Side-chain changes in a nanobody designed against a DUF669 domain

This site asks a binder to satisfy several kinds of chemistry at once. Acidic and amide side chains on a helix lie near hydrophobic groups on a strand and its neighbouring loops, so a partner has to cover nonpolar surface without leaving buried polar groups unpaired. The target is a DUF669 domain-containing protein from Bacilli, and the binder is a 113-residue nanobody. All structures and shifts in binding described here are a model's predictions, and none is measured.

Target sequence: MGFSLDFNDVFGGSGGIADGEYEVIINQCNEDASPGGAEFINVDLIIRNDVEQAYPNFHVFHKIWKAKATGKYNMKSLNTIGKACKLQKGKMYPSFEALLQDFVLQTVRVRVKNEKSDYNGKIYPNITGWDVSNTVGPFQHQFKKKRDTQTFSEMKQSGIRMQDQDLPF

Starting nanobody: DVQLQASGGGSVQAGGSLRLSCVASQNISDFYLIGWYRQVPGSQRERVALIKNDRTYYAGSVEGRFTISRDNAKNSIYLQMNNLKPEDSAVYYCRAVHDKEYWGQGTQVTVSS

Numbering is sequential along each chain and follows no antibody scheme. At the start, the nanobody's CDR1 lays Y32 against target K91, Y93, P94 and A98. In CDR2, K52 hydrogen-bonds to the target backbone at Q101, D102 and V104, R55 meets target P138, and Y57 covers target L105 and F139. Framework R47 hydrogen-bonds to target N27, and CDR3 sits beside target S95, E97 and Q101. Changed positions always belong to the nanobody, and each design is built on and compared with the running best, initially the starting sequence.

The first design changes L to H at position 33 in CDR1 and Y to L at position 58 in CDR2, and is predicted to weaken binding. The original side chains only graze the target, L33 at Q101 and Y58 at F143. The model cannot place the variant reliably, so there are no new contacts to explain the loss. The starting sequence stays.

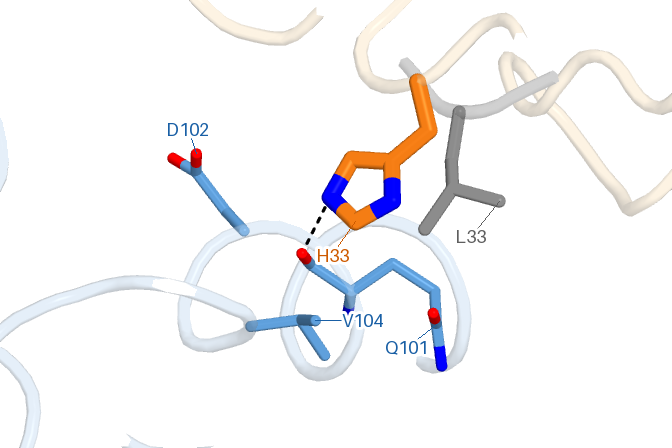
L to H at position 33 near target Q101, D102 and V104, with the old side chain in gray, the new one in orange and target residues in blue. Each close-up shows one of several predicted models, with close polar atoms joined by dashes; the discussion ignores those that don't recur across predictions.

Changing K to L at position 52 and D to W at position 99 in CDR3 is predicted to weaken binding greatly. Leucine cannot give the hydrogen bonds that K52 donates to the target backbone, and tryptophan adds bulk where the main chain of D99 bonds to target S95. Either could be costly, but the changes come together and the variant's placement is uncertain. Neither is kept.

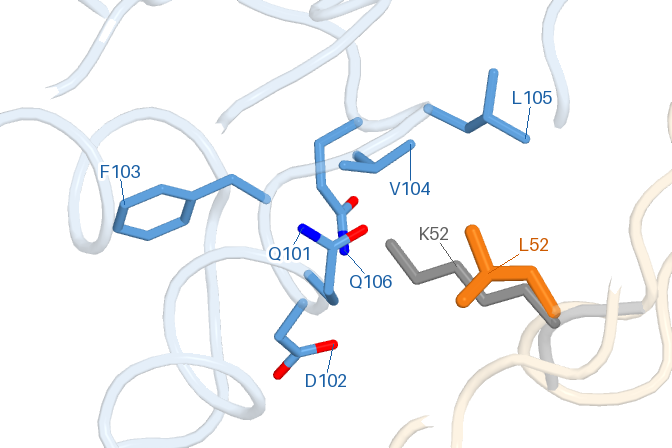
K to L at position 52, with the variant laid onto the earlier pose beside target residues Q101 through Q106.

With Y to K at position 57 and Y to M at position 58, predicted binding is essentially unchanged. Where Y57 covers target L105 and F139, K57 runs along L105 and F143 and hydrogen-bonds to N27, while M58 remains peripheral. The nanobody shifts, giving its K52 a salt bridge to target D102 but costing its Y32 a hydrogen bond to the backbone of target M92. Gains and losses appear to cancel, and the running best stands.

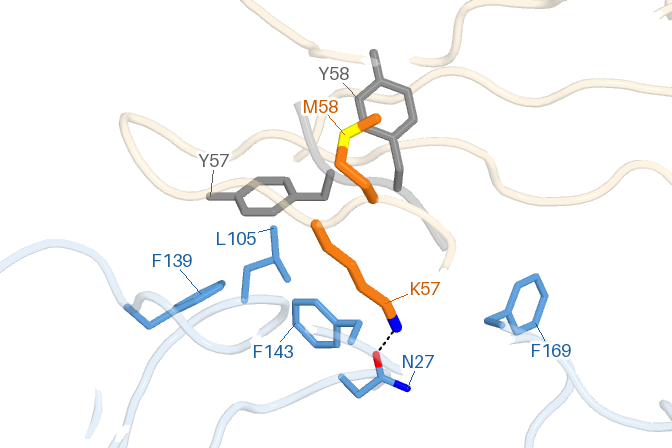
Y to K at position 57 and Y to M at position 58, with target N27, L105, F139, F143 and F169.

A design combining L to P at position 33 with Y to L at position 58 is predicted to strengthen binding greatly. P33 sits firmly against target Q101, which leucine only brushes, while L58 still makes little contact. In CDR2, K52 gains the salt bridge to target D102, D54 reaches P138 and R55 reaches F139, although hydrogen bonds to target M92 and S95 are lost. This design differs from the first only at position 33, so proline suits this background much better than histidine, perhaps because its compact, rigid ring lets the loops settle closer. The contribution of L58 is not isolated. Both changes enter the running best.

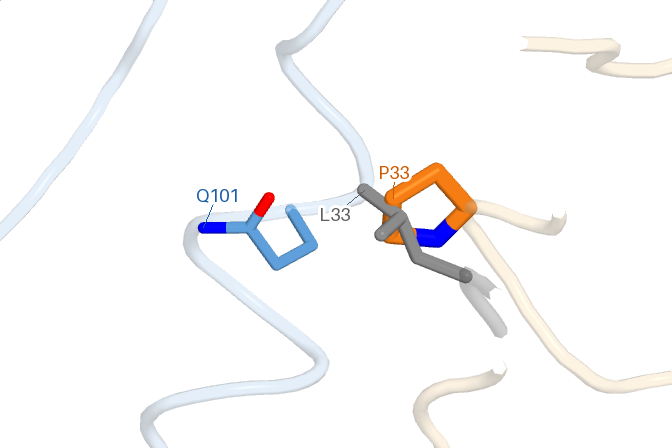
L to P at position 33, with target Q101.

A large weakening is predicted for R to E at position 55 together with L to I at position 58. R55 hydrogen-bonds to the backbone of target L105 and lies against L105 and F139, whereas neither E55 nor I58 keeps a consistent contact. The nanobody's D54 also leaves target P138. Glutamate is shorter than arginine and cannot donate to a backbone carbonyl, making it the likelier cause, though the pair is not separated. Both are discarded.

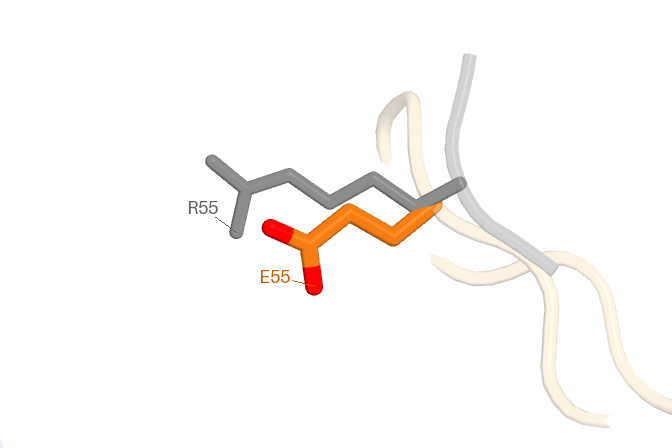
R to E at position 55, with the old binder laid onto the new pose and no target residue close enough to be drawn.

On its own, Y to M at position 57 is predicted to strengthen binding. Both side chains contact target L105 and F143 in this background, so the gain may reflect how closely a flexible, unbranched chain follows that hydrophobic surface. The nanobody's K52 adds contact with target V104, and in CDR3 the backbone hydrogen bond to target S95 passes from H98 to D99. M57 joins P33 and L58 in the running best.

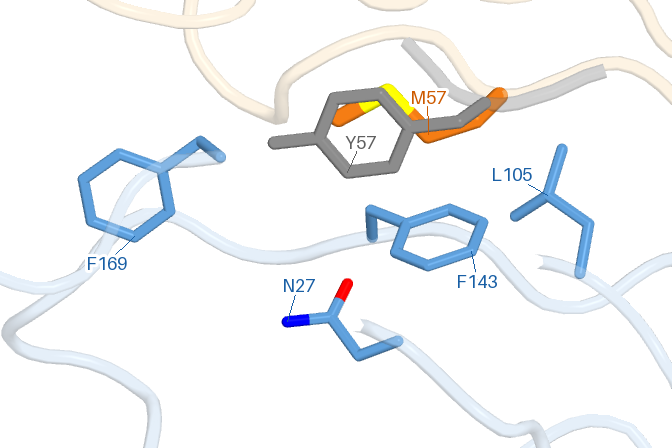
Y to M at position 57, with target N27, L105, F143 and F169.

Changing D to N at position 54 and L to R at position 58 is predicted to weaken binding. N54 rests on target P138 just as aspartate does, and R58, like leucine, only skims target F143. The changes make CDR2 more positive, but the contacts do not explain the loss. The pair is dropped.

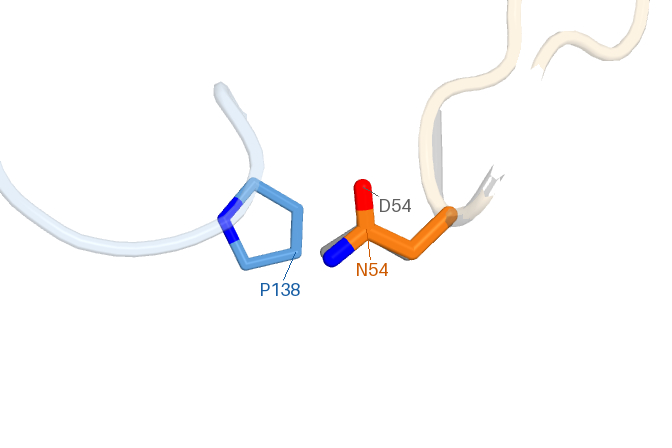
D to N at position 54, with target P138.

For K to R at position 52 with R to H at position 55, the model predicts much weaker binding. R52 keeps the salt bridge and backbone hydrogen bond to target D102 but loses lysine's hold on V104. H55 touches target P138 and F139 but lacks arginine's hydrogen bond to the L105 backbone. Charge and contact alone may therefore be insufficient where donors must reach particular backbone atoms, although the loss cannot be assigned to either change. The running best retains K52 and R55.

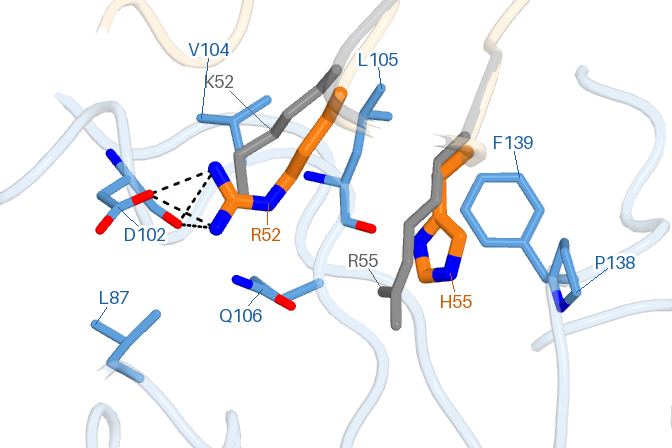
K to R at position 52 and R to H at position 55, with target D102, V104, L105, Q106, P138 and F139 among the residues drawn.

The single change of Y to V at position 32 is predicted to weaken binding sharply. Tyrosine spans target Y93, A98 and D102, whereas valine merely brushes Q101. The nanobody's P33 also loses target V104 and its D54 loses P138, which new contacts from its H98 do not offset. Valine is probably too small to fill the space, and Y32 stays.

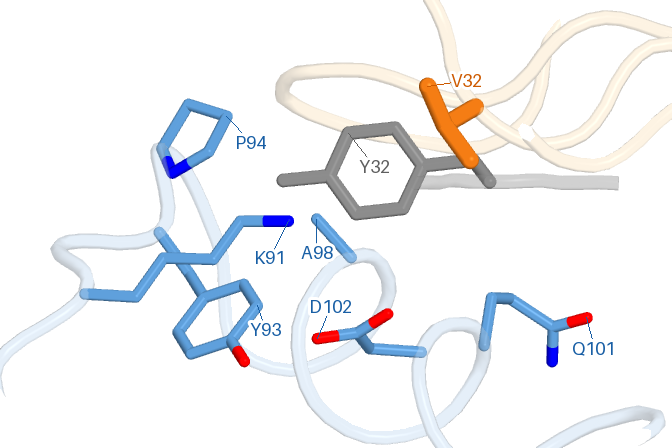
Y to V at position 32, with target K91, Y93, P94, A98, Q101 and D102.

Weaker binding is also predicted for Y to R at position 32. Arginine has length, yet it reproduces none of tyrosine's packing and brings a positive charge close to target K91. The nanobody's K52 also loses contact with target V104. Together with the valine result, this suggests that the position needs a broad, uncharged ring. The change is not adopted.

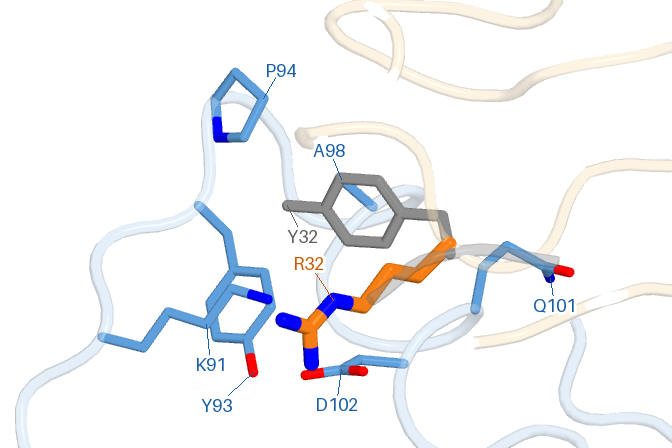
Y to R at position 32, with target K91, Y93, P94, A98, Q101 and D102.

Shortening a CDR2 side chain, L to V at position 50, is predicted to weaken binding greatly. Both residues touch target L105, but CDR1 rearranges: Y32 trades its packing against target Y93 and A98 for a hydrogen bond to K91, and P33 leaves target V104. Leucine may fill the space over L105 in a way that also holds the neighbouring loop in register. L50 remains.

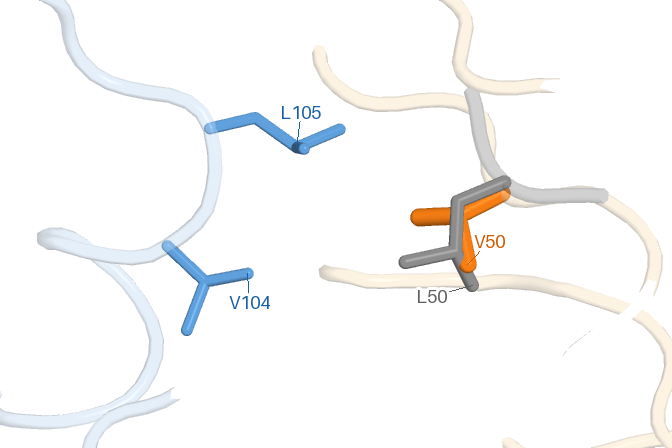
L to V at position 50, with target V104 and L105.

Together, M to I at position 57 and D to M at position 99 are predicted to weaken binding severely. They put a branched side chain where methionine follows target L105 and F143, and remove a charge from CDR3 beside target S95. The model finds no dependable arrangement for this complex, so the cause is unresolved. Neither change is carried forward.

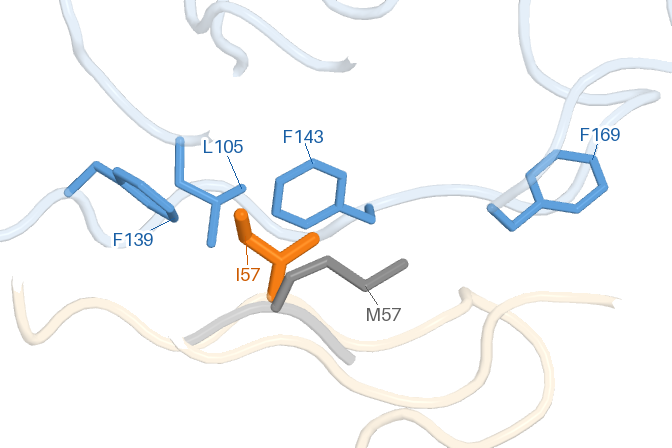
M to I at position 57, with the variant laid onto the earlier pose near target L105, F139, F143 and F169.

Changing P to H at position 33 and T to F at position 56 in CDR2 is predicted to strengthen binding. H33 keeps proline's contacts with target Q101 and V104 and adds a hydrogen bond to Q101, while the nanobody's K52 extends to target Q106. F56, like threonine, only grazes target F139 and F143. The new hydrogen bond is a plausible cause, but it is not isolated, and histidine fares poorly in the first design. Its value may depend on M57 or F56, both absent there. The running best now carries H33, F56, M57 and L58.

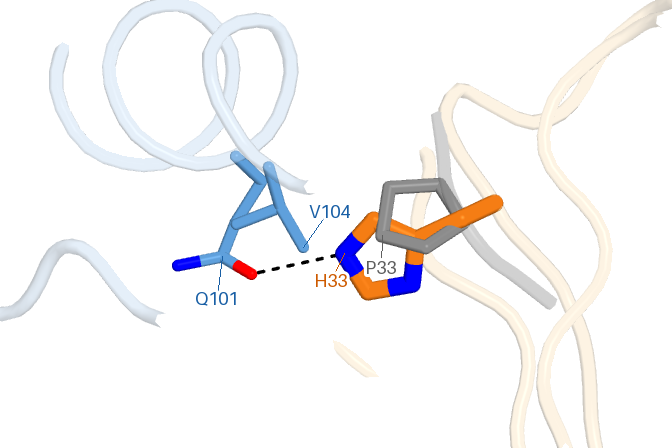
P to H at position 33, with target Q101 and V104.

The reversal of M to Y at position 57 is predicted to weaken binding substantially. Tyrosine keeps target L105 but contacts F139 in place of F143. This agrees with the earlier gain from methionine and suggests that a rigid ring fits this patch less well than a pliable chain. M57 is retained.

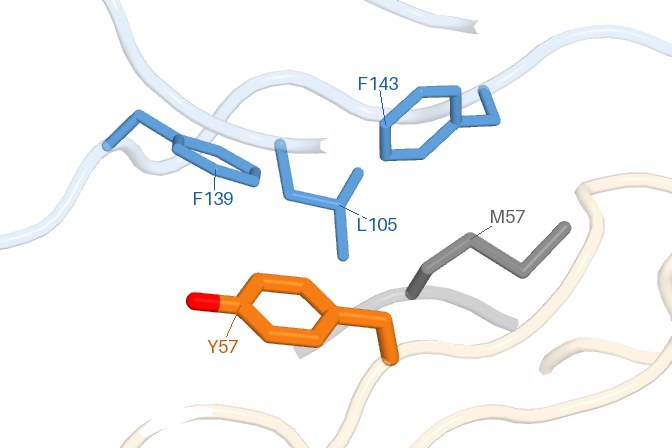
M to Y at position 57, with target L105, F139 and F143.

A large loss of binding is predicted for L to Q at position 50. Glutamine still reaches target L105, but it sets a polar amide against a hydrocarbon side chain, and the nanobody's K52 loses target V104. Since valine also fares badly, the position appears to need both the reach and the nonpolar character of leucine. The running best is unchanged.

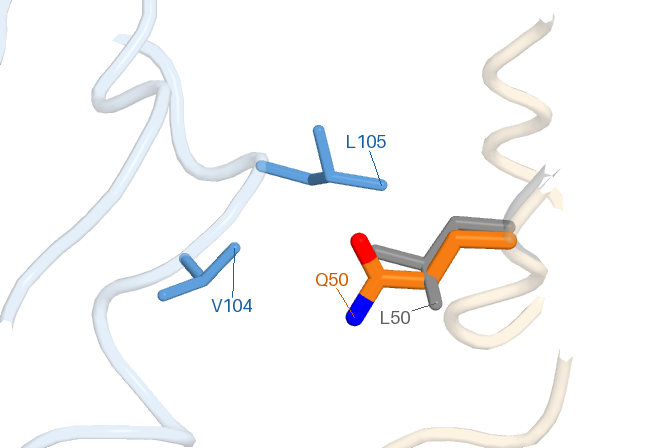
L to Q at position 50, with target V104 and L105.

The best design overall differs from the start by L to H at position 33, T to F at position 56, Y to M at position 57 and Y to L at position 58. It is predicted to bind much more strongly than the starting nanobody, and its interface is modelled with confidence.

Final nanobody: DVQLQASGGGSVQAGGSLRLSCVASQNISDFYHIGWYRQVPGSQRERVALIKNDRFMLAGSVEGRFTISRDNAKNSIYLQMNNLKPEDSAVYYCRAVHDKEYWGQGTQVTVSS

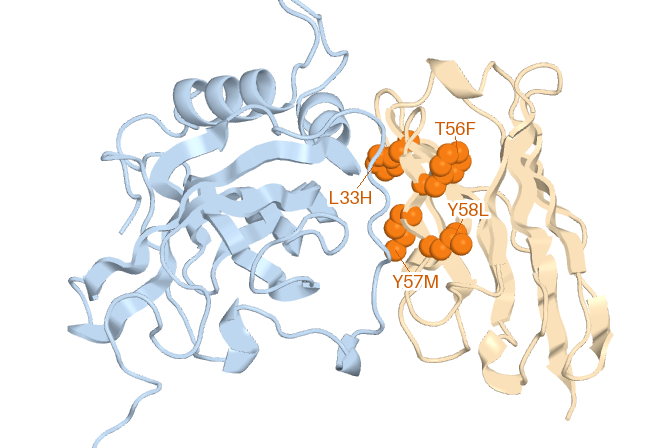
The whole final complex, with the target in pale blue, the nanobody in pale orange and the side chains that differ from the start as orange spheres.

For this target, the predictions favor hydrophobic cover around L105 flanked by precisely placed hydrogen-bond donors. The clearest preferences on the nanobody are tyrosine at position 32 across target Y93, A98 and D102, leucine at position 50 against L105, and flexible methionine at position 57 over L105 and F143. Evidence from paired changes supports lysine at position 52, bound to the side chain and backbone of target D102, and arginine at position 55, which finally bonds to Q106 and rests on F139. Position 33 favors a compact ring against target Q101, either proline or, in the right surroundings, histidine. Positions 56 and 58 stay at the rim, and their individual preferences are unresolved. The predictions disfavor a small or positive residue at position 32, a shorter or polar one at position 50, tyrosine at position 57, and designs that give up the backbone hydrogen bonds made from CDR2.